Mutating a nanobody against YdiV

The starting design was a 119-residue nanobody directed at YdiV, an anti-FlhC(2)FlhD(4) factor from Gammaproteobacteria. All structures and changes in binding described here were computed, and none was measured.

The target sequence, possibly a single domain of the protein: MELLKLHPSLVRNIEKRTENQLLVQSLVEACAGTPTQVYATGVRSRGEWQTLIKRGVAGGQGDFFASSQPLDTNVKKYSQRYSV

The starting nanobody: ELQLVESGGGLVQAGGSLTVSCAASGDGVSRATMGWSRQAPGKERELVAEIDSSGSTSYADTVKGRFTISRDNAKNTLYLQMNSLKPEDTAMYYCAAILKSGDWARVHWGQGTQVTVSG

Backbone model:
Amino acid sequence: MELLKLHPSLVRNIEKRTENQLLVQSLVEACAGTPTQVYATGVRSRGEWQTLIKRGVAGGQGDFFASSQPLDTNVKKYSQRYSV
Amino acid sequence: ELQLVESGGGLVQAGGSLTVSCAASGDGVSRATMGWSRQAPGKERELVAEIDSSGSTSYADTVKGRFTISRDNAKNTLYLQMNSLKPEDTAMYYCAAILKSGDWARVHWGQGTQVTVSG
């Protein structure tokens, strides 16, 4: 499994940026049926996260998620093979 | 690995009712936020409904009052009861589960079940 990580500058305020939403959707569609999954980084708000899910991202990373749960799961089990 | 399998789609007349189901398996299902999205040909994917691990629900305006999301944690099954169906509800319906770990979240998608509303 490979990850394509979206840069925080693409993700920032994405619920208000239609052009960025369309780009994310196009990337997700291009990766459909391949081992590559699209992940967002720099997710800081619920609005950003809900918009990214709507556009089909496979996951996300950012302060939005860390503030809700302690680190009692094994995050280091994730395979990360790239950077954007 | 969390797996999601949708079922219950089919052909239904306008004004009718249909329930779709999503069977979930794998670690952490009971803690996941779960939901339904749909996509009609030529349209963008639309979030339809979601239900978090505490049972709190939310709905898209286009389905409020007609659709009900529920979950049965003992069976690890998510439901969407759809009433007063309209031709515009025709779409592929996808189940999703969101699991969080540290500062990461992962979205697990099912393969979808087709709902077709004629009339």

Residues are numbered sequentially along each chain, not by an antibody scheme. The nanobody met the target mainly through its third binding loop, CDR3. The backbones of its Asp103, Ala105 and Val107 formed hydrogen bonds with the backbones of target Gly62, Gly60 and Ala58, much as neighbouring strands do in a sheet. Its Trp104 lay among target Lys5, Tyr39, Gly60, Gln61 and Tyr78, while other loop side chains covered target Trp49 and Phe65. From the nanobody framework, Glu44 made salt bridges with target Lys54 and Arg55, and Trp109 rested against target Ile53.

A script chose the mutations, and each candidate was built on and compared with the best design so far, called the parent.

1. The first candidate had leucine in place of Arg106, a CDR3 residue that lay against target Met1. The prediction was that this variant should bind less tightly than the parent. Leu106 only grazed target Ala58 and Gly59, the nanobody shifted, and its Trp104 lost contact with target Lys5. Leucine is shorter than arginine and has no polar tip, and it apparently found little to compensate.

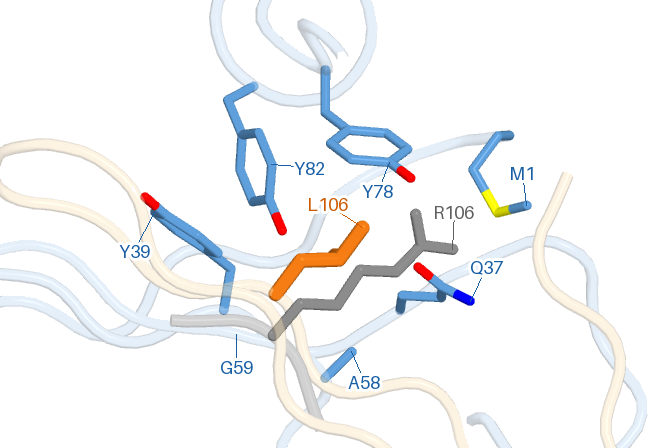
Leucine (orange) in place of Arg106 (gray), with target residues in blue, including Met1, Tyr39, Ala58 and Gly59. Only one of the repeated predictions is pictured each time, with dashes for its possible hydrogen bonds; the text goes by what most predictions agree on, which may be fewer bonds.

2. Next came aspartate in place of Glu50, a CDR2 residue that brushed target Gln50, and asparagine in place of Asp103, which hydrogen-bonded to target Gln61. The pair was notable for leaving predicted binding about where it was. In a shifted pose, Asp50 made a salt bridge with target Arg46 and a hydrogen bond to target Ser83. Asn103 kept its backbone bond and touched target Gln61 and Ala66, but lost the hydrogen bond to Gln61. Gains and losses may have cancelled, and the parent stayed.

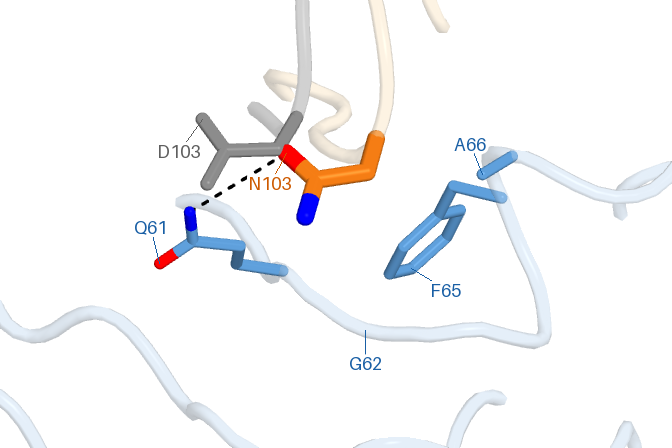
Asparagine in place of Asp103 beside target Gln61, Gly62 and Ala66, with the parent overlaid on the new pose.

3. This candidate carried aspartate in place of Lys100, tyrosine in place of Gly102 and leucine in place of Asp103, all in CDR3. Lys100 had leaned on target Phe65, Gly102 had skimmed target Phe65 and Ala66, and Asp103 had bonded to target Gln61 and Gly62. Predicted binding worsened sharply. The nanobody could not be placed reliably, so there were no contacts to explain the loss or single out a mutation.

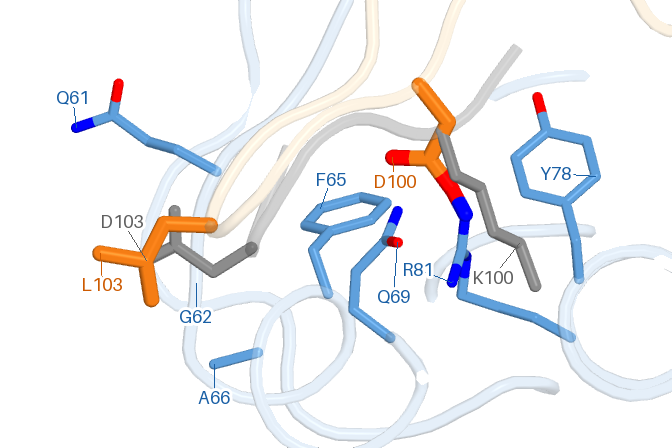
Leucine in place of Asp103 and aspartate in place of Lys100, with target Gln61, Gly62, Phe65 and Ala66.

4. Leucine in place of Met34, a CDR1 residue with no lasting target contact, came with phenylalanine in place of Trp104, whose rings spanned the patch around target Tyr39 and Gln61. The variant was expected to bind about as well as the parent, and was not kept. The pose moved, Phe104 retained only target Tyr39, and nanobody Arg106 left target Met1. Leu34 stayed out of the interface. The contacts did not explain why these losses cost so little.

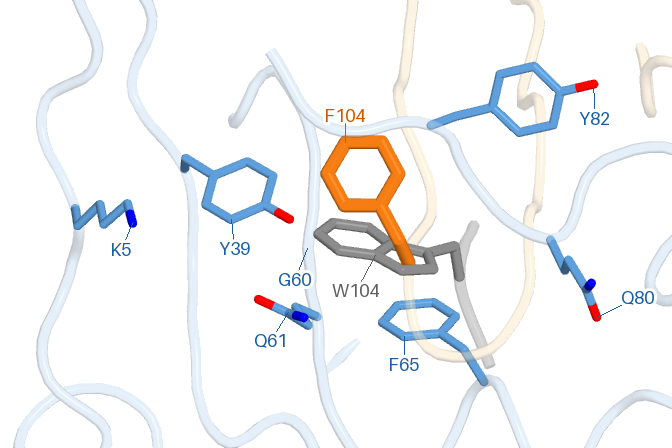
Phenylalanine in place of Trp104, among target Lys5, Tyr39, Gly60 and Gln61.

5. Glutamine in place of Gly102, at the edge of target Phe65 and Ala66, was paired with leucine in place of Val107, which sat against target Trp49 and Ala58. Together they impaired predicted binding. No dependable pose emerged, and this candidate alone could not show whether one mutation or both were responsible.

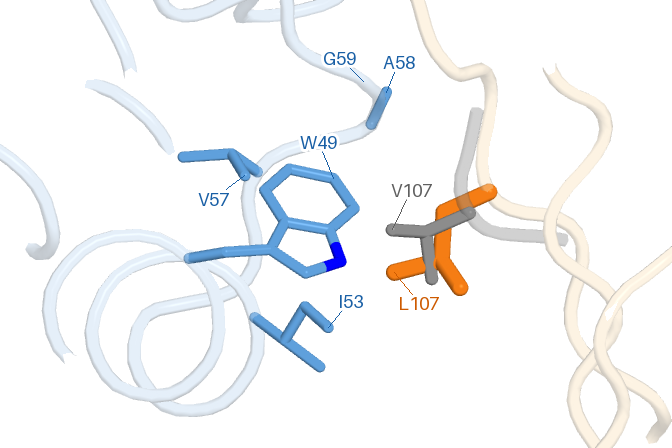
Leucine in place of Val107, with target Trp49, Ile53 and Ala58.

6. The sole mutation here was leucine in place of Gly102, which lightly touched target Phe65 and Ala66. Modelled binding worsened. Leu102 gained a backbone hydrogen bond with target Ala66, but nanobody Asp103 no longer rested against target Gln61. Glycine allows backbone shapes that other residues resist, so a side chain here may have strained the loop.

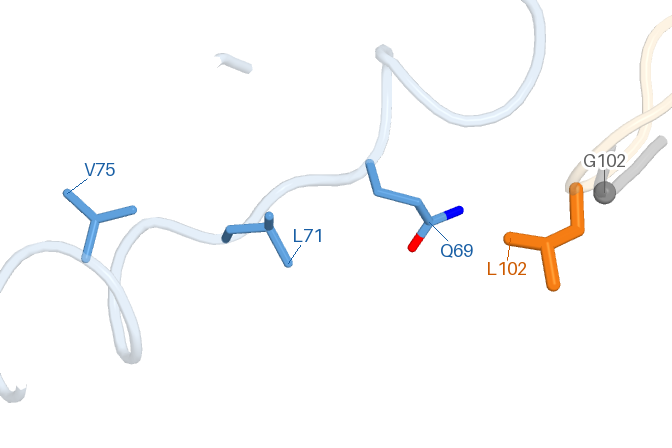
Leucine in place of Gly102, with target Gln69, Leu71 and Val75.

7. This candidate put asparagine in place of Arg106, the neighbour of target Met1. By prediction, the variant should bind about as well as the parent, which therefore stayed. Asn106 formed a hydrogen bond to target Tyr39, while nanobody Trp104 lost target Lys5. Leucine at 106 had caused that same loss, so the new polar contact plausibly made up the difference.

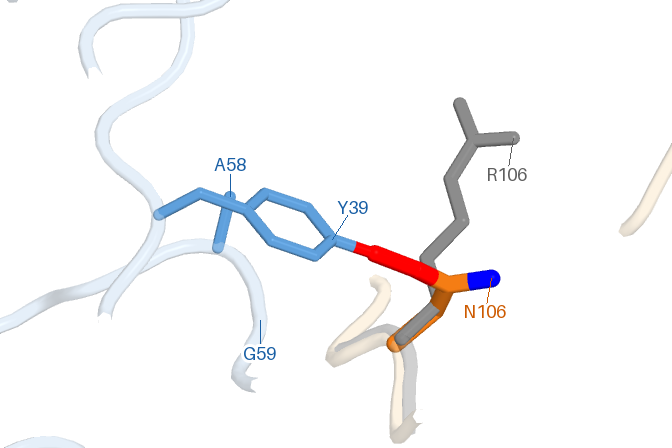
Asparagine in place of Arg106 near target Tyr39, Ala58 and Gly59, with the parent overlaid on the new pose.

8. Histidine went in place of Glu50, which had only glancing contact with target Gln50. The interest of this mutation was that it removed a negative charge and hardly moved predicted binding. His50 was just as loosely engaged with target Gln50, suggesting that the position contributed little in this pose. Nanobody Trp104 and Arg106 lost target Lys5 and Met1, respectively, and the mutation was not kept.

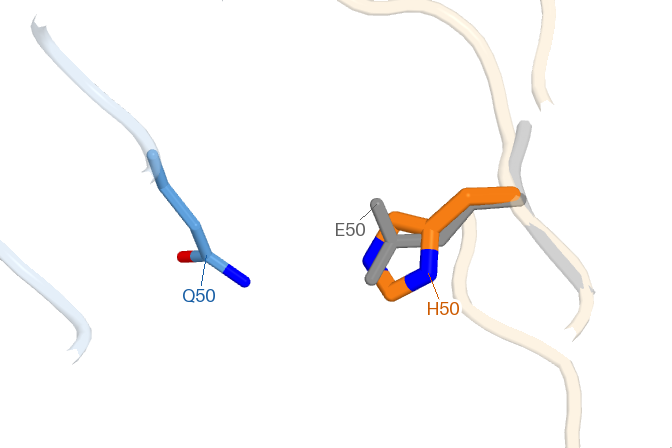
Histidine in place of Glu50, beside target Gln50.

9. Leucine in place of Val107 was now tried alone, where valine had touched target Trp49 and Ala58. Predicted binding improved, and the candidate became the parent. The pose adjusted, and Leu107 settled against target Ile53 while keeping the backbone bond to target Ala58. The longer nonpolar side chain probably reached this hydrophobic spot on the helix more comfortably. In hindsight, that pointed to Gln102 as the liability in candidate 5.

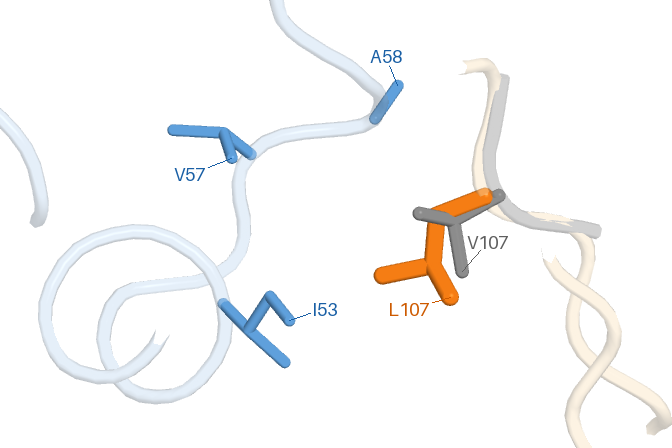
Leucine in place of Val107 near target Ile53, Val57 and Ala58, with the previous parent overlaid on the new pose.

10. The Leu107 parent received phenylalanine in place of Trp104, which contacted target Lys5, Tyr39, Gly60 and Gln61. This variant was expected to bind less tightly than the parent. In a shifted pose, Phe104 held on to target Tyr39 and Gln61 but not the rest. The smaller ring probably covered too little of the patch here, although candidate 4 suggested that the cost depended on the surrounding design.

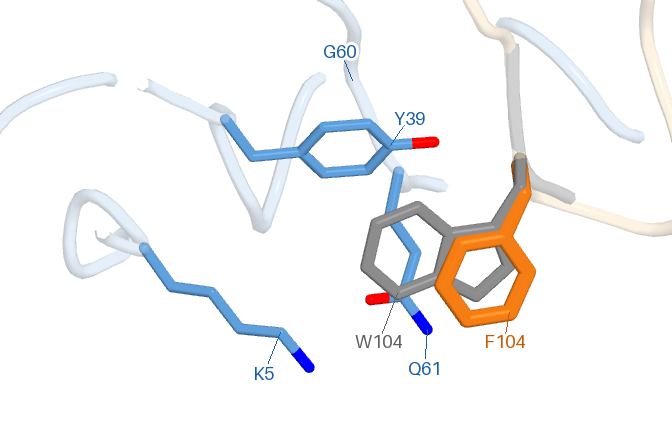
Phenylalanine in place of Trp104, with target Lys5, Tyr39, Gly60 and Gln61.

11. Leucine in place of Arg106 came up again, now that the arginine hydrogen-bonded to target Gln37 and lay along target Tyr39. The repeat was worth a look because it impaired predicted binding in this parent too. The nanobody moved, with Leu106 meeting target Tyr39 and Val75 and its Ile98 meeting target Trp49. Added nonpolar contact apparently could not replace a side chain capable of hydrogen bonding.

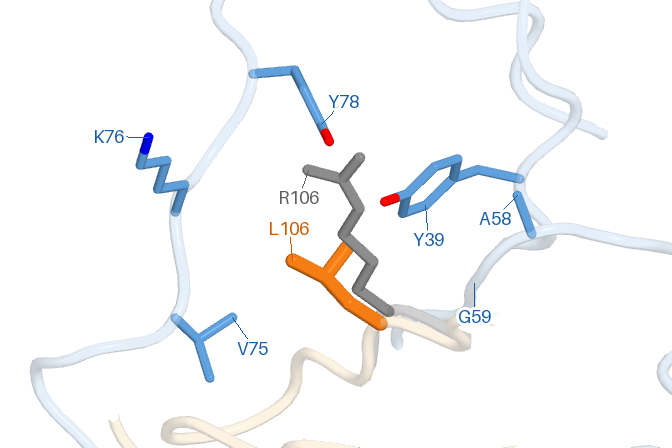
Leucine in place of Arg106 near target Tyr39 and Val75, with the parent overlaid on the new pose.

12. This candidate combined tryptophan in place of Glu50, glutamate in place of Ser58 and glutamine in place of Leu107. In CDR2, Glu50 had grazed target Arg46 and Ser58 had no regular partner, while Leu107 had rested on target Ile53. Computed binding worsened. Yet the altered pose brought Trp50 against target Val84, Glu58 into a salt bridge with target Arg46, and Gln107 into a hydrogen bond with the backbone of target Val57. Nanobody Leu47 and Ile98 gained contacts too. A polar amide against target Ile53 may have outweighed all this, though that mutation was not isolated.

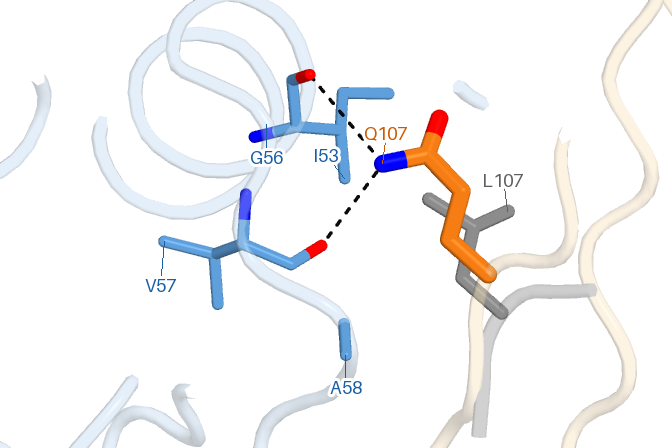
Glutamine in place of Leu107, with target Ile53, Gly56, Val57 and Ala58.

13. Aspartate went in place of Thr33, a CDR1 residue without a consistent target contact. The variant was predicted to bind about as well as the parent and was not carried forward. Although the pose shifted, Asp33 found no partner either, which probably explained why the added charge mattered little.

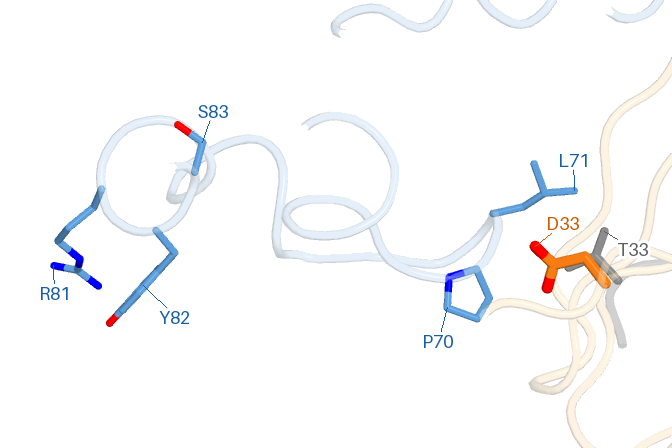
Aspartate in place of Thr33, with target residues including Arg81, Tyr82 and Ser83.

14. Glutamate in place of Arg31, in CDR1, accompanied lysine in place of Gly102. Arg31 had no stable contact, and Gly102 just reached target Phe65 and Ala66. The pair stood out for severely impairing predicted binding, and it yielded no trustworthy pose. The loss fitted the earlier replacements of Gly102, but the charge reversal at nanobody position 31 could also have contributed.

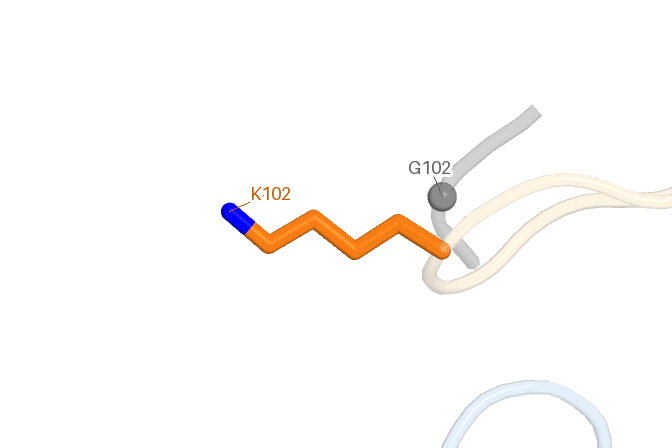
Lysine in place of Gly102, with no target residue near enough to be drawn.

15. The mutations here were phenylalanine in place of Ser56, valine in place of Ile98 and isoleucine in place of Lys100. Ser56, in CDR2, had no lasting contact, Ile98 brushed target Trp49, and Lys100 lay on target Phe65. Predicted binding improved, and all three passed into the new parent. In a shifted pose, Phe56 met target Arg81, Val98 met target Val84, and Ile100 touched target Phe65 and Tyr82. Together they seemed to offer a nonpolar surface for the target's C-terminal tail, though none could be credited individually.

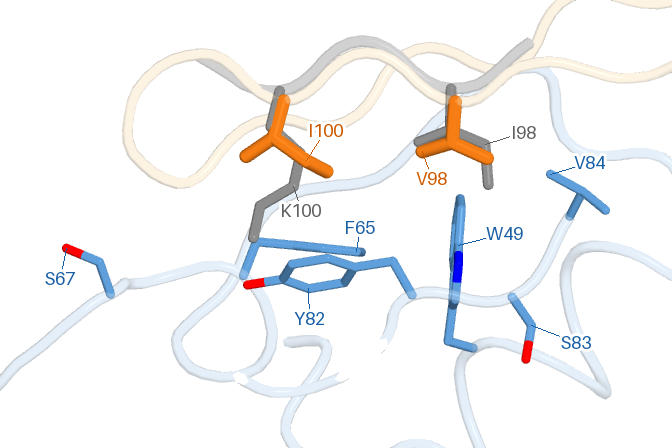
Isoleucine in place of Lys100 and valine in place of Ile98, with target Trp49, Phe65, Tyr82 and Val84.

16. Glutamate went in place of Leu107, which by now touched target Val84 as well as Ile53. This variant was expected to bind far less tightly than the parent. Glu107 kept the backbone bond to target Ala58 and stayed against target Ile53, where shielding a charge from water was probably costly. The pose also moved: nanobody Phe56 left target Arg81, and nanobody Asp103 exchanged its backbone bond with target Gly62 for one to Gln61. New contacts from Trp104 to target Leu3 and Thr41 evidently did not compensate.

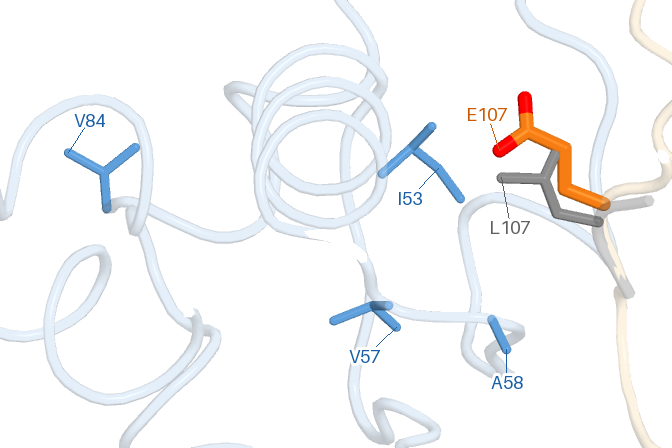
Glutamate in place of Leu107, with target Ile53, Val57, Ala58 and Val84.

17. Phenylalanine in place of Trp104 was tried in this parent, where the tryptophan touched target Lys5, Tyr39 and Gln61. It was worth a look because this time it left predicted binding about the same. Phe104 kept target Tyr39 and Gln61, while nanobody Glu50 gained target Ser83 and nanobody Phe56 lost target Arg81. A smaller aromatic ring seemed sufficient in this setting, but it offered no advantage and tryptophan stayed.

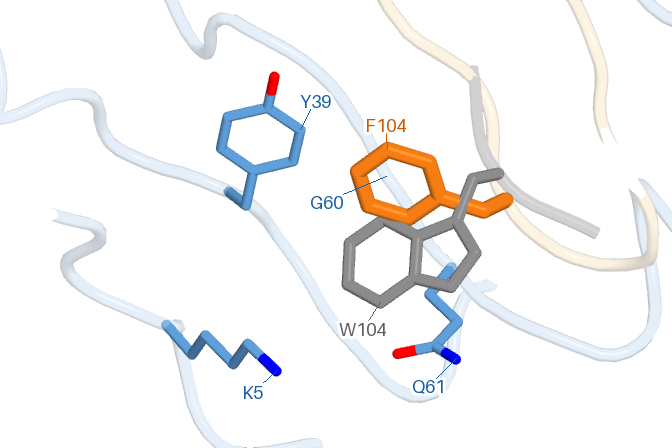
Phenylalanine in place of Trp104, beside target Lys5, Tyr39, Gly60 and Gln61.

18. Arginine in place of Ser101 came with histidine in place of Arg106. Ser101 had no steady partner, and Arg106 now only skimmed target Gln37, Tyr39, Ala58 and Gly59. Predicted binding improved greatly, making this the parent. His106 lay against target Tyr39 and hydrogen-bonded to it, whereas Arg101 made no lasting contact. Nanobody Thr33 gained target Tyr82 and Trp104 gained target Thr41, though Asp103 lost its backbone bond with target Gly62. Histidine's polar ring plausibly suited the tyrosine, but an indirect effect of Arg101 could not be excluded.

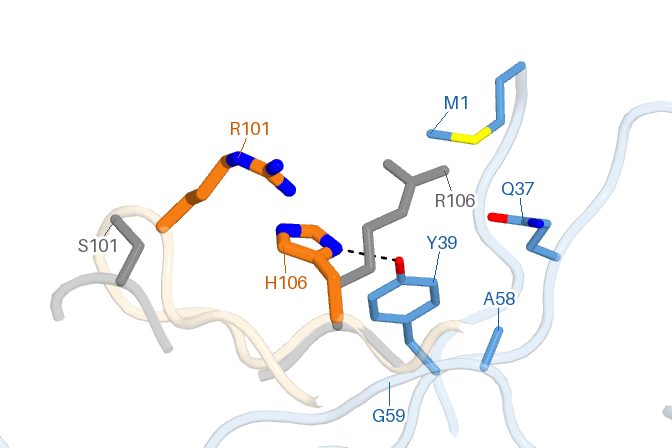
Histidine in place of Arg106 and arginine in place of Ser101, with target Gln37, Tyr39, Ala58 and Gly59.

19. This candidate had lysine in place of Ile100, which touched target Phe65 and Tyr82, and aspartate in place of Trp104, which covered target Lys5, Tyr39, Thr41, Gly60 and Gln61. The variant was predicted to bind far less tightly than the parent, and its position on the target was uncertain. Earlier parents had accommodated Lys100, so trading a broad aromatic ring for a small charged group was the likelier cause, although the mutations were not separated.

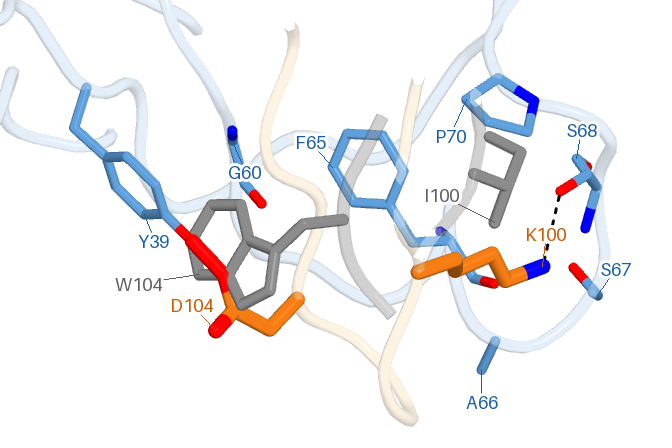
Aspartate in place of Trp104 and lysine in place of Ile100, with target residues including Tyr39, Gly60 and Phe65.

The best design overall was candidate 18, which had a confidently modelled interface and was predicted to bind far better than the start. It carried leucine in place of Val107 from candidate 9; phenylalanine in place of Ser56, valine in place of Ile98 and isoleucine in place of Lys100 from candidate 15; and its own arginine in place of Ser101 and histidine in place of Arg106.

The final nanobody: ELQLVESGGGLVQAGGSLTVSCAASGDGVSRATMGWSRQAPGKERELVAEIDSSGFTSYADTVKGRFTISRDNAKNTLYLQMNSLKPEDTAMYYCAAVLIRGDWAHLHWGQGTQVTVSG

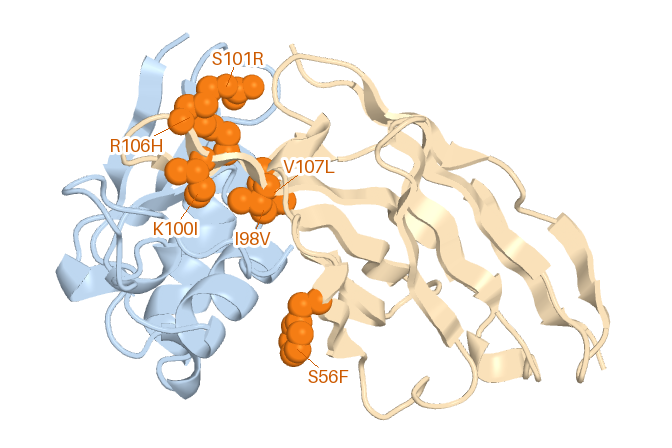
The final complex, with the target pale blue, the nanobody pale orange and the side chains that differ from the start as orange spheres.

Against YdiV, the predictions favored a CDR3 held by backbone hydrogen bonds from nanobody positions 105 and 107 to target Gly60 and Ala58. Along that stretch, they preferred leucine at 107 against target Ile53, the only improvement traced to a single mutation. At 104 they favored an aromatic ring beside target Tyr39 and Gln61, with tryptophan more dependable than phenylalanine. At 106 they favored a side chain able to hydrogen-bond, and the best design used histidine against target Tyr39.

Around this core, the favored design placed nonpolar Val98 and Ile100 against the surface formed by target Phe65, Tyr82 and Val84. Its Phe56 and Arg101 arrived alongside other mutations and had no clear contact in the final model, so their value remained uncertain. Framework Glu44 still paired with target Lys54 and Arg55, and framework Trp109 still covered target Ile53, though neither was varied.

The predictions argued against glutamate at nanobody position 107, leucine at 106 and replacing Gly102. Less directly, because other mutations came with them, they also disfavored glutamine at 107 and aspartate at 104. Several candidates gained contacts and still lost predicted affinity, so matching each side chain's chemistry to its patch of target appeared to matter more than simply touching more of it.